Engineer: The target is 2-iminobutanoate/2-iminopropanoate deaminase: MSPKRIISTPLAPQPIGPYSQAVQVGNTVYLSGQIGMNVRTNEMVTGPIRDEAQQAFTNMKAVVEASGAKMSDVVKVNIFIRNFNDFPAINDVMKEFFQSPFPARSTVGVAELPKNARVEIESIVVIE

The starting binder is a nanobody: EVQLVESGGGLVQAGGSLRLFCAASGFTSGETIEAWLRQAPGKRREWVALISDVGVTNYAKSVKDRFTISRDNAKNTVSLQMNSLKPEDTAIYFCAKFTLIKGTSEVSWGQGTQVTVSS

Where does it sit on the target?

Analyst: Every structure and effect here comes from prediction rather than measurement, and numbering runs sequentially along each chain, not by an antibody scheme. Binder I33, W47, L50 and F98 cover the target loop carrying P10 and L11. Target R40, on another loop, forms salt bridges with binder E31 and D53, while binder S52, V54, V56 and L100 gather around it. CDR3 also reaches a target helix at K61.

Engineer: The first design pairs F98Y with S105A, both in CDR3. F98 rests against target P10 and L11, while S105 only grazes L11. Does the variant show enhanced predicted affinity over the start?

Analyst: Yes, predicted affinity is enhanced, and this becomes the running best. Y98 keeps both contacts and A105 settles against target L11, though binder I33 leaves L11 and binder W47 leaves target T9. A methyl group may suit leucine better than a hydroxyl does, but neither edit can be credited alone.

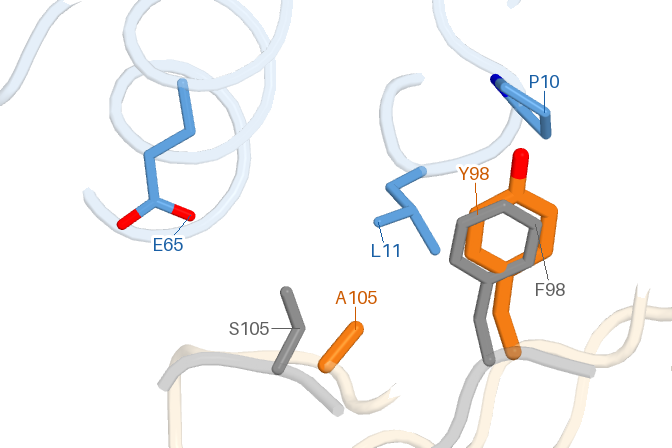
F98Y and S105A are shown with old side chains in gray, new ones in orange, and target P10, L11 and E65 in blue. Here and below, any dashes link polar atoms that lie close in one sampled model; some don't hold up in repeat predictions, and the text doesn't count them.

Engineer: Next is S52T with G103N. In CDR2, S52 touches target R40 and hydrogen-bonds to its backbone; in CDR3, G103 makes a backbone hydrogen bond to target K61. Before I put the pair on the order sheet, is it predicted to hurt binding?

Analyst: No, it is predicted to help, and both edits carry forward. T52 does what serine did. N103 keeps the backbone bond, adds hydrogen bonds to target Q54 and T58, and lies against target F97. Binder W47 also regains target T9. The new reach onto the helices is a plausible explanation, although the edits arrive together.

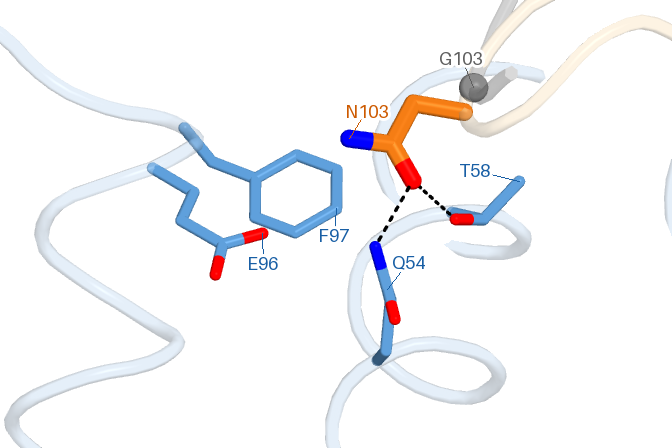
G103N is shown with target Q54, T58, E96 and F97.

Engineer: T52S with N103Y changes those same positions, the threonine on target R40 and the asparagine on the helices. Is this a stronger or weaker predicted binder than the running best?

Analyst: Neither, it is predicted to be about on par, so the running best stays. S52 holds the same contacts. Y103 hydrogen-bonds to target Q54 and E96, touches Q54 and F97, and keeps the backbone bond to K61, but lacks the bond to T58. It seems to trade one polar partner for another.

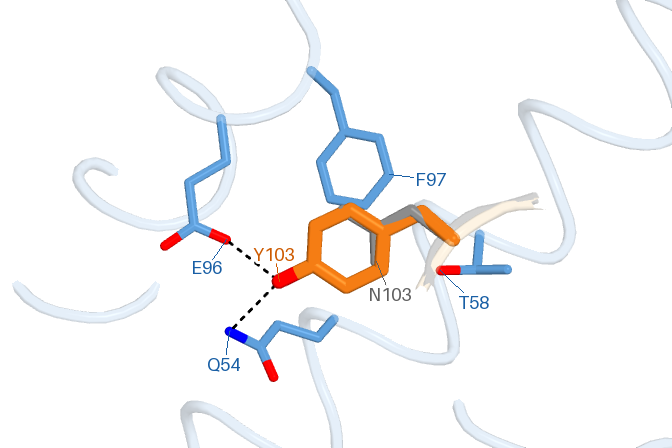
N103Y is shown with target Q54, T58, E96 and F97.

Engineer: In CDR3, L100 leans on target R40. Describe the change in predicted affinity resulting from L100D.

Analyst: Predicted affinity falls sharply. D100 finds no lasting partner, and binder N103 loses its hold on target Q54, T58 and F97, although binder V56 picks up contact with R40. An acid near arginine looks attractive, but leucine's nonpolar bulk probably both supports R40 and keeps CDR3 in position.

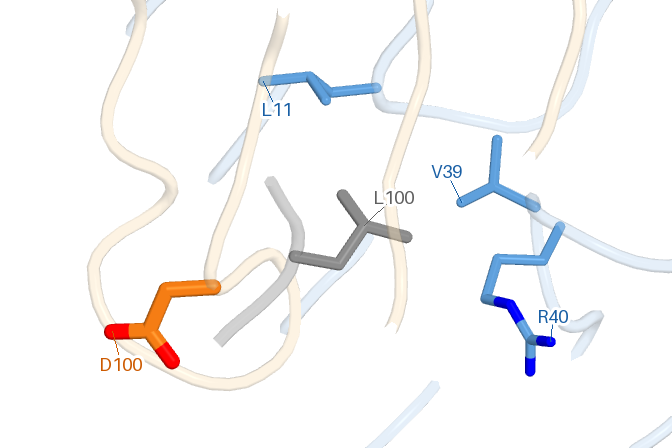
L100D is shown with target L11, V39 and R40.

Engineer: Take T52N with N103I. T52 bonds to the backbone of target R40, and N103 to target Q54, T58 and K61. Does this variant show enhanced predicted affinity over the running best?

Analyst: No, predicted affinity is greatly diminished. The binder cannot be placed reliably, so there are no new contacts to read. Isoleucine's side chain cannot hydrogen-bond, and asparagine may fit poorly at 52; either could be responsible.

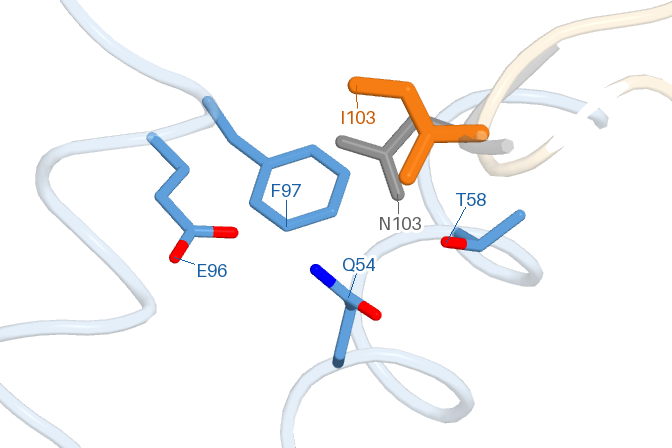
N103I is shown with target Q54, T58, E96 and F97.

Engineer: Another design combines T52E with T104Y. T52 sits against target R40, and T104 in CDR3 just brushes target K61. Before I order it, is it expected to hurt binding?

Analyst: Yes, predicted binding suffers badly, and the arrangement of the complex becomes uncertain. Glutamate may be too long to replace a small hydroxyl residue beside the target backbone, but the tyrosine could also be at fault.

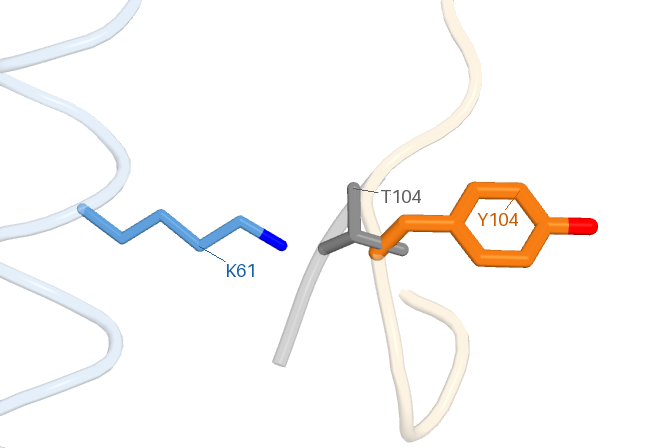
T104Y is shown near target K61, with the variant laid onto the earlier design's pose.

Engineer: E31 in CDR1 and D53 in CDR2 both form salt bridges with target R40. With E31D and D53N, is the modelled binding stronger or weaker than the running best's?

Analyst: Modelled binding is weaker. D31 retains its contact and salt bridge, while N53 touches R40 without a charge to pair with it. Losing that bridge is the likely cost, though shortening residue 31 may contribute.

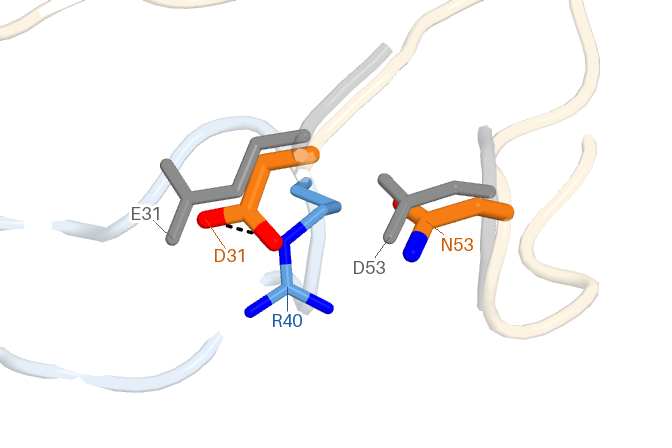
E31D and D53N are shown with target R40.

Engineer: In CDR3, N103 engages the target helices, whereas E106 has no consistent target contact. Describe the change in predicted affinity from N103G with E106T.

Analyst: Predicted affinity falls. G103 only skims target T58 and K61, and T106 finds no regular partner either. This fits a useful role for the asparagine side chain, with the caveat that E106T also removes a charge.

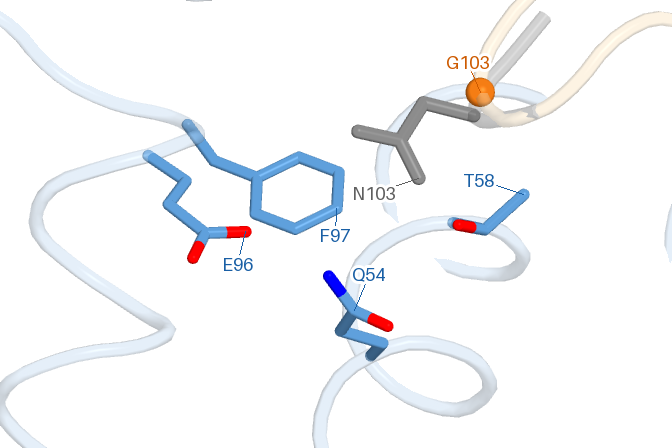
N103G is shown with target Q54, T58, E96 and F97.

Engineer: Now N103Y comes alone, replacing the side chain that bonds to target Q54 and T58. Does it enhance predicted affinity over the running best?

Analyst: No, predicted affinity is comparable, and N103 stays. Tyrosine again bonds to target Q54 and E96, lies against both and F97, and preserves the backbone bond to K61. Since the result is similar with serine or threonine at binder position 52, those two look interchangeable, at least alongside Y103.

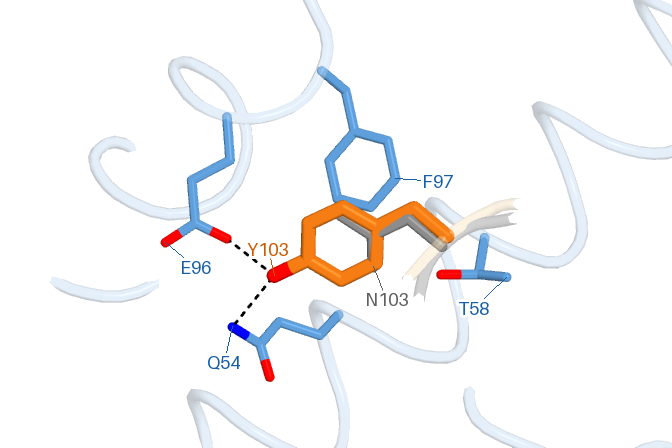
N103Y is shown beside target Q54, T58, E96 and F97.

Engineer: Y98 in CDR3 covers target P10 and L11. Before Y98L goes on the order sheet, does it hurt predicted binding?

Analyst: Yes, predicted binding suffers greatly. L98 reaches only L11, and binder I33 also loses a contact with target P10. Being hydrophobic is apparently insufficient: phenylalanine and tyrosine both span the two target residues, which suggests that a broad aromatic ring matters.

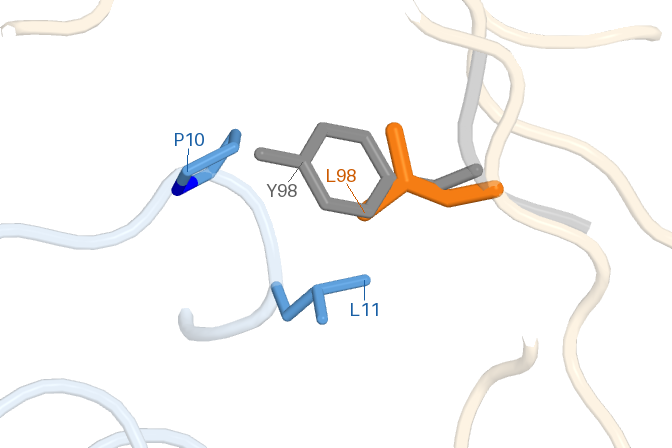
Y98L is shown with target P10 and L11.

Engineer: Consider D53Y with V54W in CDR2. D53 pairs with target R40, and V54 touches target R40 and T41. Is the variant predicted to bind more strongly or more weakly than the running best?

Analyst: Far more weakly, by prediction, and with no dependable placement on the target. The pair removes an acid and puts two large rings where small residues fit. Lost charge pairing and crowding are both plausible, and I cannot separate them.

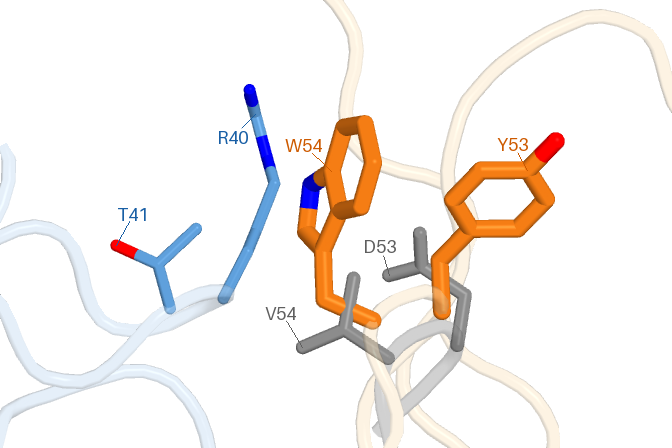
D53Y and V54W are shown with target R40 and T41.

Engineer: In CDR3, L100 contacts target R40 and A105 contacts target L11. How does predicted affinity change with L100F and A105G?

Analyst: Predicted affinity drops steeply, and the pose is too uncertain to assign contacts. Phenylalanine may be too bulky for leucine's place, while glycine removes a methyl group and may loosen the loop.

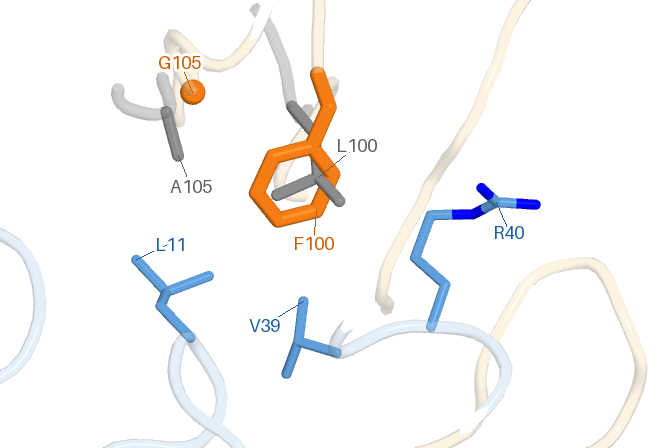
L100F and A105G are shown with target L11, V39 and R40.

Engineer: D53E lengthens the CDR2 acid that bridges to target R40. Does it show enhanced predicted affinity over the running best?

Analyst: No, predicted affinity is much diminished. E53 still forms the salt bridge and rests against R40, while binder V54 loses its contact with that arginine. These contacts don't explain so large a drop. The extra methylene may disturb a close fit, so keeping the charge is not enough.

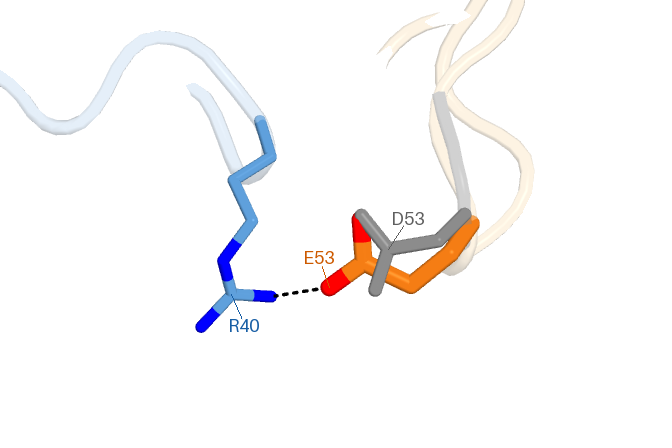
D53E is shown with target R40.

Engineer: A35 in CDR1 makes no stable contact with the target. Before I order A35Y, is it predicted to hurt binding?

Analyst: Yes, predicted binding suffers severely. Y35 reaches target P10 and L11, but binder Y98 loses P10, binder I33 shifts from P10 to L11, and binder L100 comes off target R40. The new ring seems to displace neighbours from a surface they already cover.

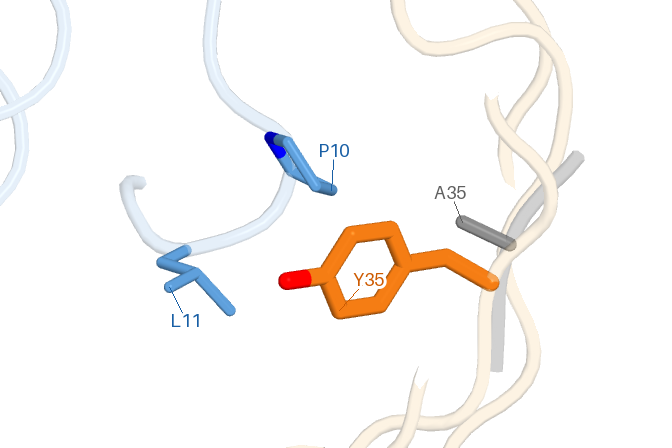
A35Y is shown with target P10 and L11.

Engineer: T104D replaces the CDR3 threonine that lightly touches target K61. Is it a stronger or weaker predicted binder than the running best?

Analyst: It is predicted to be stronger, and becomes the running best. D104 forms a salt bridge with target K61, despite sitting near the like charge of target E65. Binder N103 adds a hydrogen bond to target E96 and closer contact with target Q54, and binder D53 now nestles against target R40. The bridge and these neighbouring gains probably outweigh the repulsion.

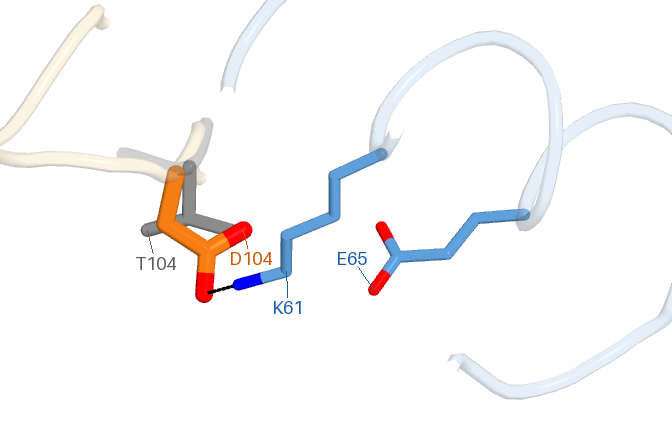
T104D is shown with target K61 and E65.

Engineer: Which design is best overall?

Analyst: The one carrying S52T, F98Y, G103N, T104D and S105A. Its predicted binding is far better than the start's, and its interface is modelled with confidence. Its sequence is: EVQLVESGGGLVQAGGSLRLFCAASGFTSGETIEAWLRQAPGKRREWVALITDVGVTNYAKSVKDRFTISRDNAKNTVSLQMNSLKPEDTAIYFCAKYTLIKNDAEVSWGQGTQVTVSS

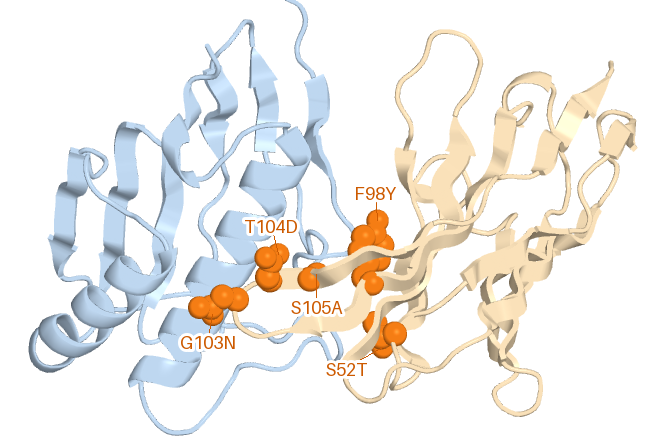
The whole final complex is shown with the target in pale blue, the binder in pale orange, and side chains that differ from the start as orange spheres.

Engineer: What does this target want from a binder?

Analyst: The predictions favor matching three patches. Over target P10 and L11, they favor an aromatic ring at binder position 98, with I33, W47, L50 and a small A105 completing the nonpolar cover. Avoid leucine at 98 or a competing tyrosine at 35.

Around target R40, they favor acids at binder positions 31 and 53, specifically aspartate at 53, with serine or threonine at 52, a compact valine at 54 and leucine at 100. Designs that add acids or large rings here all fare much worse, although most carry two edits.

On the target helices, they favor a hydrogen-bonding side chain at binder position 103, either asparagine or tyrosine, and aspartate at 104 to meet target K61. Across the site, the predictions favor new contacts at the lightly engaged edge while preserving the size and shape of residues that already fit closely.